Minibinder substitutions against guanosine-3',5'-bis(diphosphate) 3'-pyrophosphohydrolase

The binder covered a largely helical surface of guanosine-3',5'-bis(diphosphate) 3'-pyrophosphohydrolase from Enterobacteriaceae, where aliphatic and aromatic side chains lay among acidic ones. The starting design, 83 residues long, met this surface with its first and third helices. All structures and binding outcomes here came from computation rather than measurement.

Target sequence: MYLFESLNQLIQNYLPEDQIKRLQQAYLVARDAHEGQTRSSGEPYITHPVAVACILAEMKLDYETLMAALLHDVIEDTPATYQDMEQLFGKALQSW

Starting binder: SSEEEAARRVYRFLRRILDKIARRLPSPEAREVVEKYKSKFDRAFEEFFRRYGGPGFVRIFFRIFREFLREVIEIFRRELRER

The predicted pose of the binder on its target:
């Protein structure tokens, strides 16, 4: 089952602690937004974006890419999360 | 408006993510997928710009990104199995 610890084991060696903490915050947001949703396998829906993020982490993709993977299905669920996610994405969305 | 600013920021962010993923893709198959979705993003942004945005464009950008991830992740999954 893909939960945050699966991703955490992959990123501890190449991402700084502050980025890992923000990825954990993004995971919690995604988990709560998908609460009550299940995959056809019966697993919680959150396991899907975590599995995607794990694949990207195995390729050593950066913090912004992993953040996008964790959150990519959340936007589809509720418009209100755009404002919350804008604050969560803060530096990544504003740095350009 | 704040929705227009959000849509513009999301486009730039996801477009940059596509570029980062493209640099990690090792095959012509993956490159074709990346180019297809770059075109889809850029066309959606042109439509957003022409219409001065709107409440649905952030969702449109993420929907395109979701479809892109679906295709490219399968290529990455195959690459990881072969390593």
């Amino acid at each position: 089952m893909y939960l945050f610890e699966s991703l955490n084991q992959l990123i501890q060696n190449y991402l700084p602690e502050d980025q890992i903490k923000r990825l954990q915050q993004a995971y919690l947001v995604a988990r709560d937004a998908h609460e009550g949703q299940t995959r056809s396998s019966g697993e919680p829906y959150i396991t899907h974006p975590v599995a995607v993020a794990c694949i990207l982490a195995e390729m050593k993709l950066d913090y912004e890419t992993l953040m996008a993977a964790l959150l990519h299905d959340v936007i589809e669920d509720t418009p209100a999360t755009y404002q919350d996610m804008e604050q969560l994405f803060g530096k990544a969305l504003q740095s350009w | 408006s704040s929705e227009e600013e959000a849509a513009r920021r999301v486009y730039r962010f996801l477009r940059r993510i596509l570029d980062k993923i493209a640099r990690r893709l090792p095959s012509p198959e993956a490159r074709e997928v990346v180019e297809k979705y770059k075109s889809k993003f850029d066309r959606a942004f042109e439509e957003f710009f022409r219409r001065y945005g709107g409440p649905g464009f952030v969702r449109i950008f993420f929907r395109i990104f979701r479809e892109f991830l679906r295709e490219v992740i399968e290529i990455f999954r195959r690459e990881l199995r072969e390593r």

Each round made substitutions in the parent sequence, meaning the best binder up to that point.

Round 1. I75→V + F76→Y: predicted binding improved over the starting design. On helix 3, Y76 kept the old ring's contacts with target I55 and M59, lost L56, and added a hydrogen bond to E58. Binder position 75 made no steady contact either way, so the new hydroxyl was the likelier cause, though it was not tested alone. Both substitutions were carried forward.

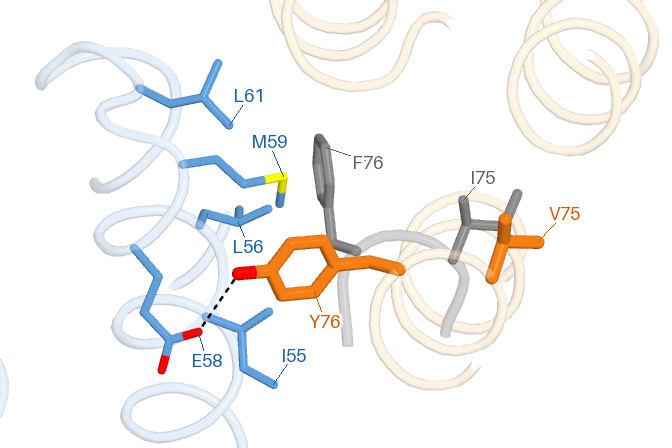
I75→V + F76→Y are shown near target I55, E58 and M59, with old side chains gray, new ones orange and target residues blue. These views use one predicted model apiece and draw its polar contacts as dashes; the discussion ignores those that don't recur across predictions.

Round 2. Next to the parent sequence, the R24→K variant was predicted to bind equally well. Lysine on helix 1 still lay against target M59 and L61 but lost arginine's hydrogen bonds to the M59 and K60 backbone. Those bonds seemed dispensable, although a regained salt bridge from binder R9 to target E86 may have compensated. The parent stayed unchanged.

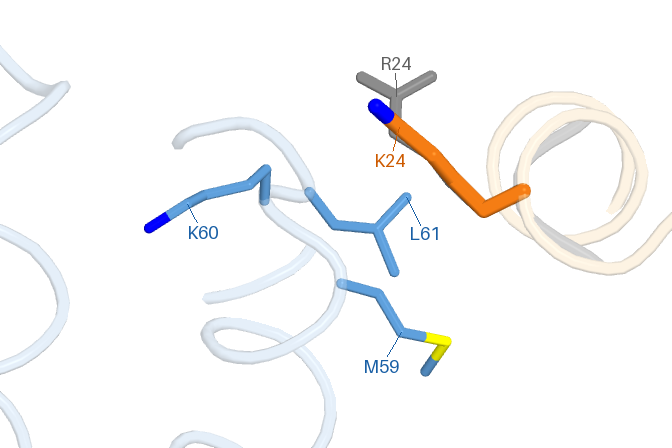
R24→K is shown with target M59, K60 and L61.

Round 3. F62→A in the binder weakened predicted binding. The phenylalanine on helix 3 had nestled among target H72, I75, M85 and F89, whereas alanine reached only I75 and E76. A methyl group presumably left this mostly hydrophobic pocket underfilled.

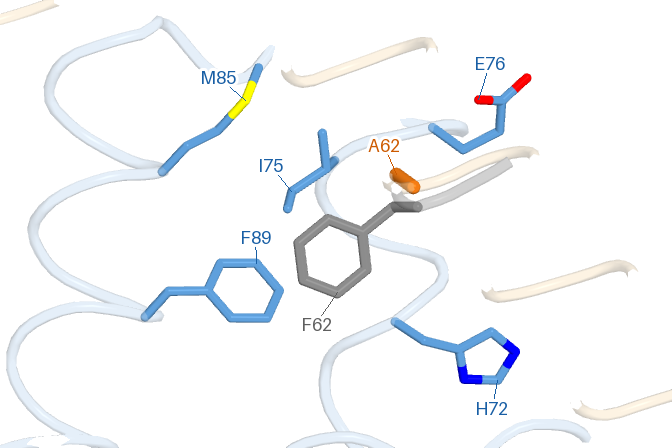
F62→A is shown with target H72, I75, E76, M85 and F89.

Round 4. Carrying F62→S, the modelled complex appeared far less stable than with the parent sequence. Serine only grazed target H72 and I75. The drop exceeded alanine's, suggesting that polarity in this pocket added to the cost of losing the ring.

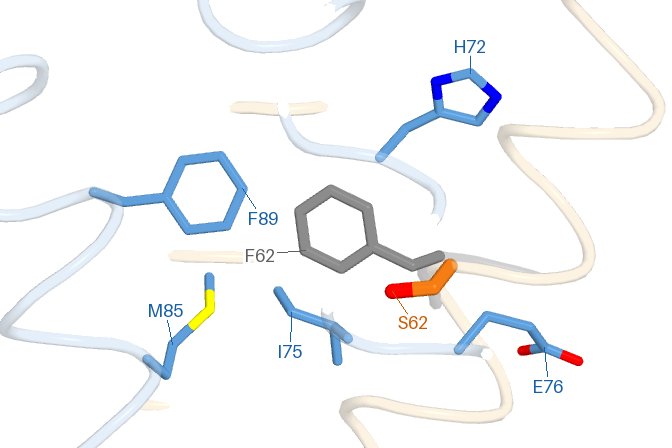
F62→S is shown beside target H72, I75, M85 and F89.

Round 5. Relative to the parent sequence, A6→L + F13→L gave a roughly equivalent binder in the prediction. On helix 1, L6 added target M85 to alanine's contact with Y82. L13 retained only target E64, giving up A68, F89, L93 and W96. A gain at one position may have masked a loss at the other. Neither substitution was kept.

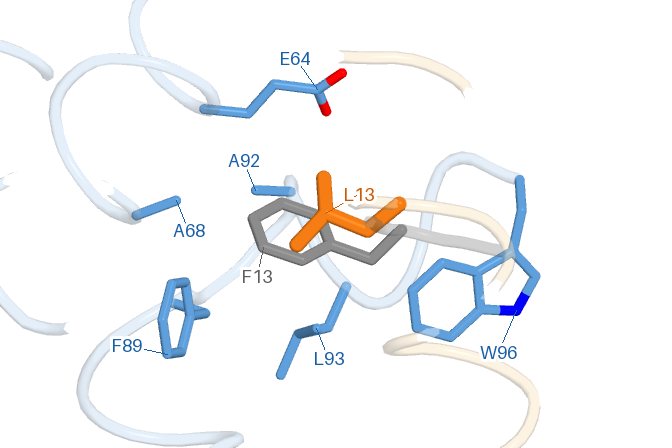
F13→L is shown with target E64, A68, F89, L93 and W96.

Round 6. K20→P + I21→L: predicted binding deteriorated sharply. Proline lost the lysine's salt bridges to target D62 and E64, while L21 kept target L61 but lost T65. Proline also lacks a backbone NH and may have distorted helix 1, but the effects of the pair could not be separated.

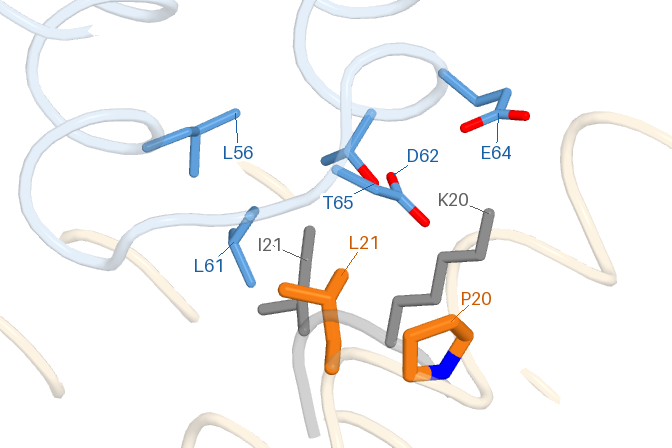
K20→P + I21→L are shown with target L61, D62, E64 and T65.

Round 7. Against the parent sequence, the A6→V variant was predicted to bind better. Valine kept the contact with target Y82 and also reached E86. Nearby, binder E3 met Y82, S1 formed a hydrogen bond to E86, and R9 regained its salt bridge there. The slightly larger side chain probably seated the start of helix 1 more snugly, and this variant became the parent.

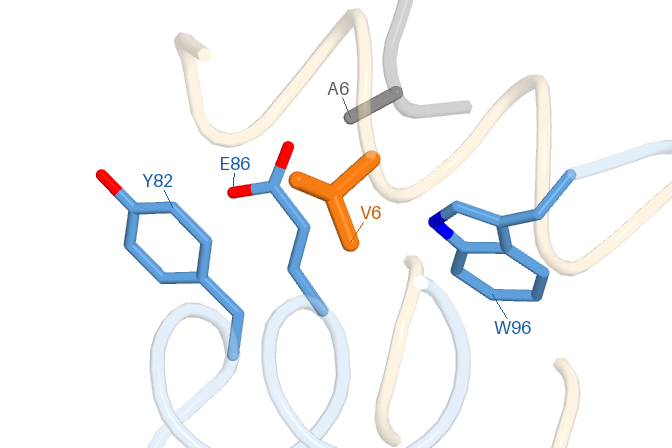
A6→V is shown with target Y82, E86 and W96.

Round 8. F13→H in the binder greatly weakened predicted binding. Histidine formed a hydrogen bond to target E64 and still touched W96, but lost A68, F89 and L93. A smaller, polar ring was apparently a poor match for this hydrophobic cluster, even with the new bond.

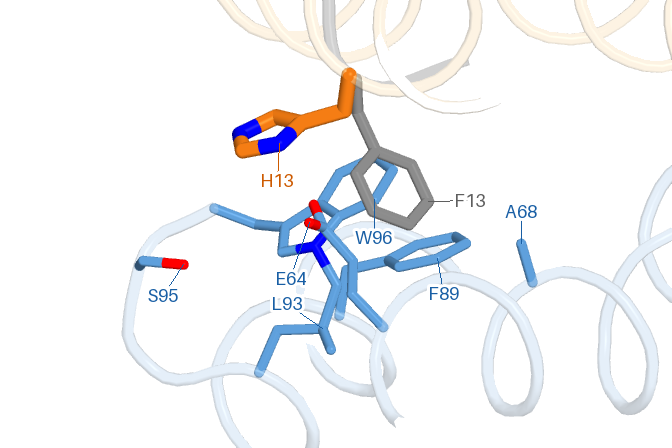
F13→H is shown with target E64, A68, F89, L93 and W96.

Round 9. With F13→L + R66→K, the complex appeared much less stable in the model. L13 again touched only target E64. On helix 3, K66 preserved arginine's salt bridges to target D73, E76 and D77, while its nonpolar contact moved from E76 to H72 and D73. The lost aromatic contacts offered one explanation, but F13→L had been tolerated alongside L6, so the lysine may have contributed.

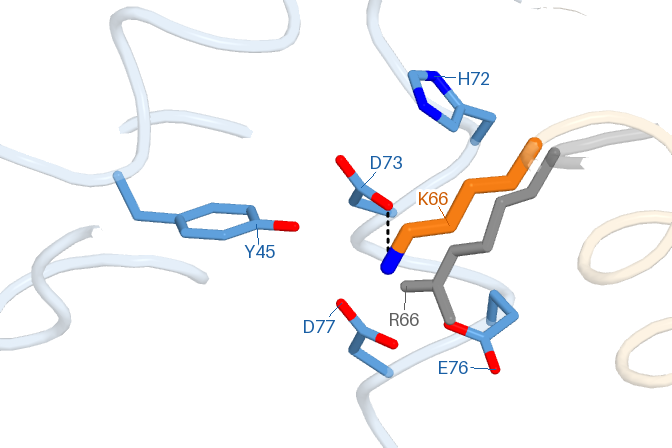
R66→K is shown with target H72, D73, E76 and D77.

Round 10. Compared with the parent sequence, V10→L + L25→T made a far poorer predicted binder. V10 on helix 1 had rested against target W96, and the loop residue L25 against target M59. Leucine only brushed M85 and W96, and the shorter, polar threonine scarcely reached M59. Either loosened contact could have been responsible.

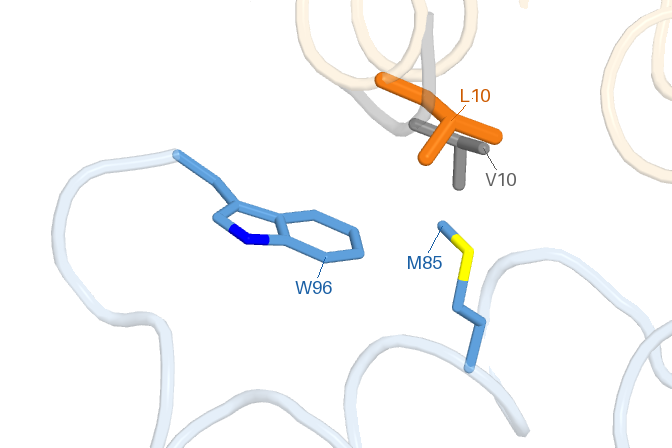
V10→L is shown with target M85 and W96.

Round 11. V58→L: predicted binding declined. This helix 3 side chain exchanged target Y82 for M85, and binder S1 and V6 lost their contacts with target E86. The longer leucine may have disturbed the fit where both binder helices approached Y82.

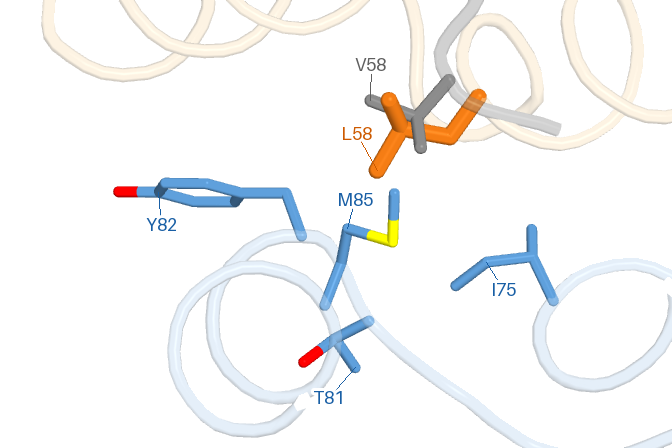
V58→L is shown with target I75, Y82 and M85.

Round 12. Beside the parent sequence, the S2→V + V10→W variant was expected to bind worse. Binder position 2, in the N-terminal loop, lost a faint contact with target Y82. Tryptophan traded target W96 for M85, E86, F89 and L93, while binder S1, E3 and V6 each lost a contact. Its bulk may have displaced the start of helix 1, although it was not tested alone.

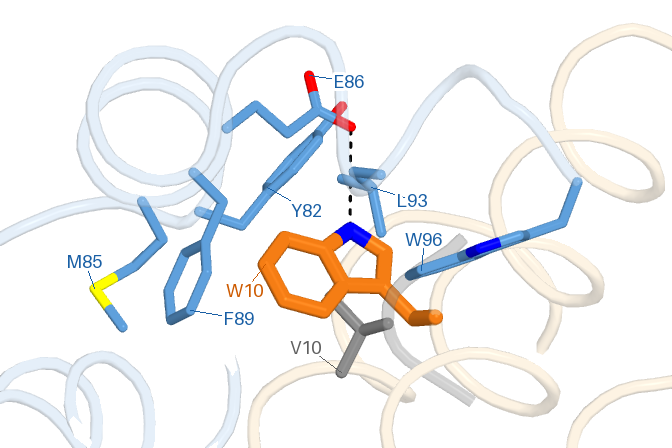
V10→W is shown with target M85, E86, F89, L93 and W96.

Round 13. F62→W + R66→K in the binder weakened predicted binding severely. W62 kept target H72, I75 and F89 but exchanged M85 for A68, and K66 again retained the arginine's salt bridges. The indole may have been too large, or lysine a poor stand-in for the broader guanidinium group. The contacts did not settle which.

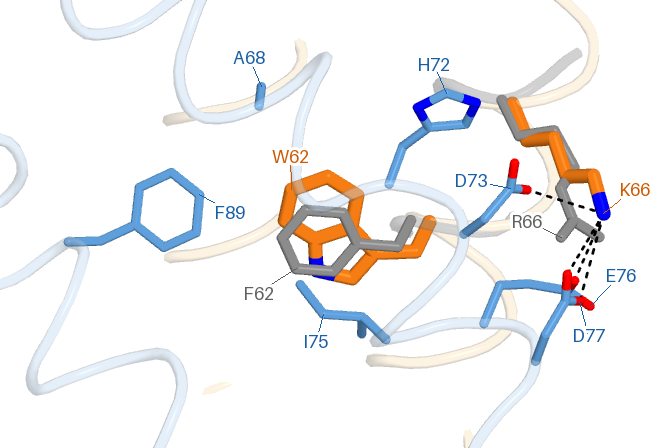
F62→W + R66→K are shown with target A68, H72, D73, I75, E76, D77 and F89.

Round 14. Carrying R59→Q, the modelled complex appeared less stable than the parent's. The arginine on helix 3 had lain against target I75 and hydrogen-bonded to its backbone, whereas glutamine bonded to the backbone of T78. Losing the I75 contact, or a positive charge near acidic residues, may have been the cost.

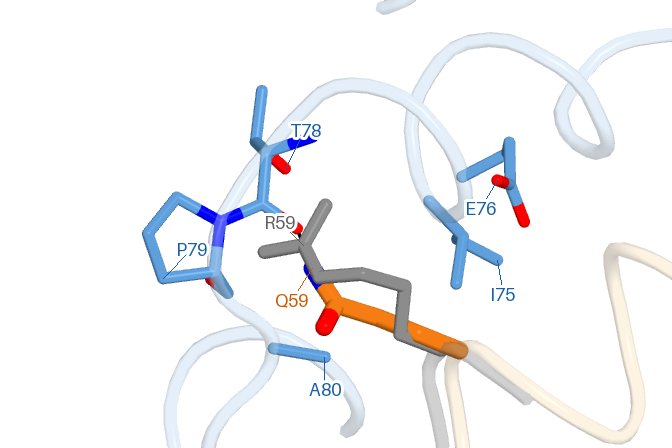
R59→Q is shown with target I75, E76 and T78.

Round 15. Relative to the parent sequence, R59→H + L80→F gave a poorer binder in the prediction. H59 kept the hydrogen bond to the target I75 backbone, but its side chain leaned on E76 instead of I75. Late in helix 3, L80 had skimmed target E58, and F80 found no steady partner. As with glutamine, arginine's reach or charge may have been missed, though F80 could have shared the blame.

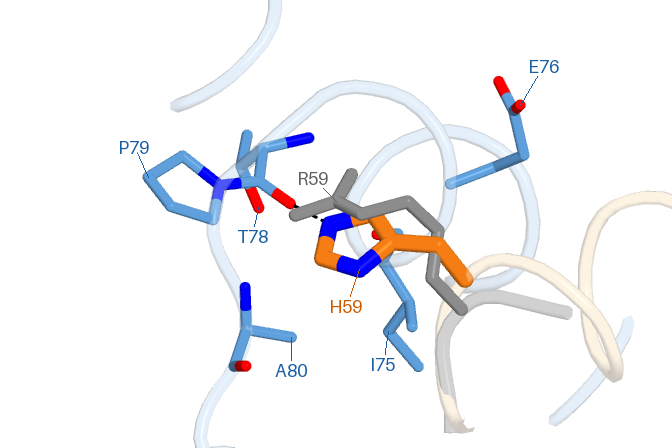
R59→H is shown with target I75, E76 and T78.

Round 16. K20→Y + F65→V: predicted binding fell steeply. The pair removed the lysine that bridged target D62 and E64, along with the helix 3 ring that lay against target A68 and H72. The variant could not be placed reliably on the target, so its new contacts remained unknown.

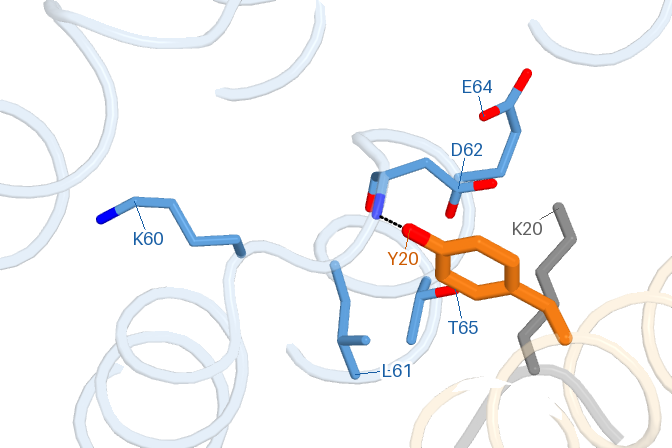
K20→Y is shown with target L61, D62, E64 and T65.

The best design came from round 7 and carried A6→V + I75→V + F76→Y. It was predicted to bind far better than the start, with a confidently modelled interface.

Final binder: SSEEEVARRVYRFLRRILDKIARRLPSPEAREVVEKYKSKFDRAFEEFFRRYGGPGFVRIFFRIFREFLREVIEVYRRELRER

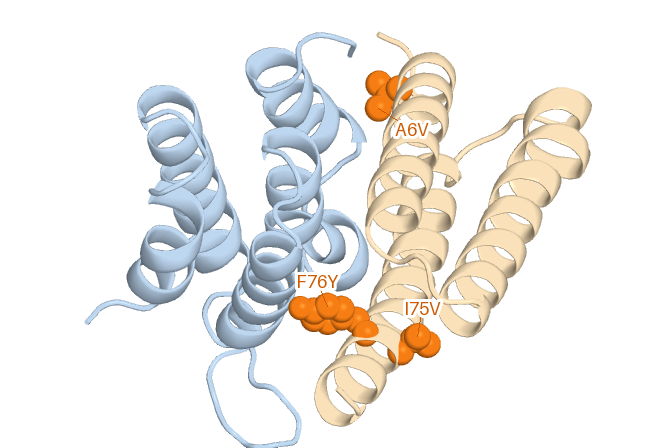
The final complex is shown with the target pale blue, the binder pale orange and side chains that differ from the start as orange spheres.

The predictions favored phenylalanine at binder positions 13 and 62, facing the target's A68/F89/L93/W96 and H72/I75/M85/F89 clusters. Polar replacements were very costly at both, and alanine also fell short at 62. Around target Y82, the compact valines V6 and V58 suited the surface. Y76 offered a ring for target I55 and M59 and a hydroxyl for E58.

The favored design also met the target's acidic residues with positive charge: binder K20 at D62 and E64, R66 at D73, E76 and D77, and R59 beside I75 and E76. Evidence for K20 and R66 came only from paired substitutions, while position 24 accepted lysine or arginine. The predictions argued against leucine at 58 and glutamine at 59 and, less firmly, against larger residues at 10, tryptophan at 62, proline within helix 1, and smaller side chains at 25 or 65.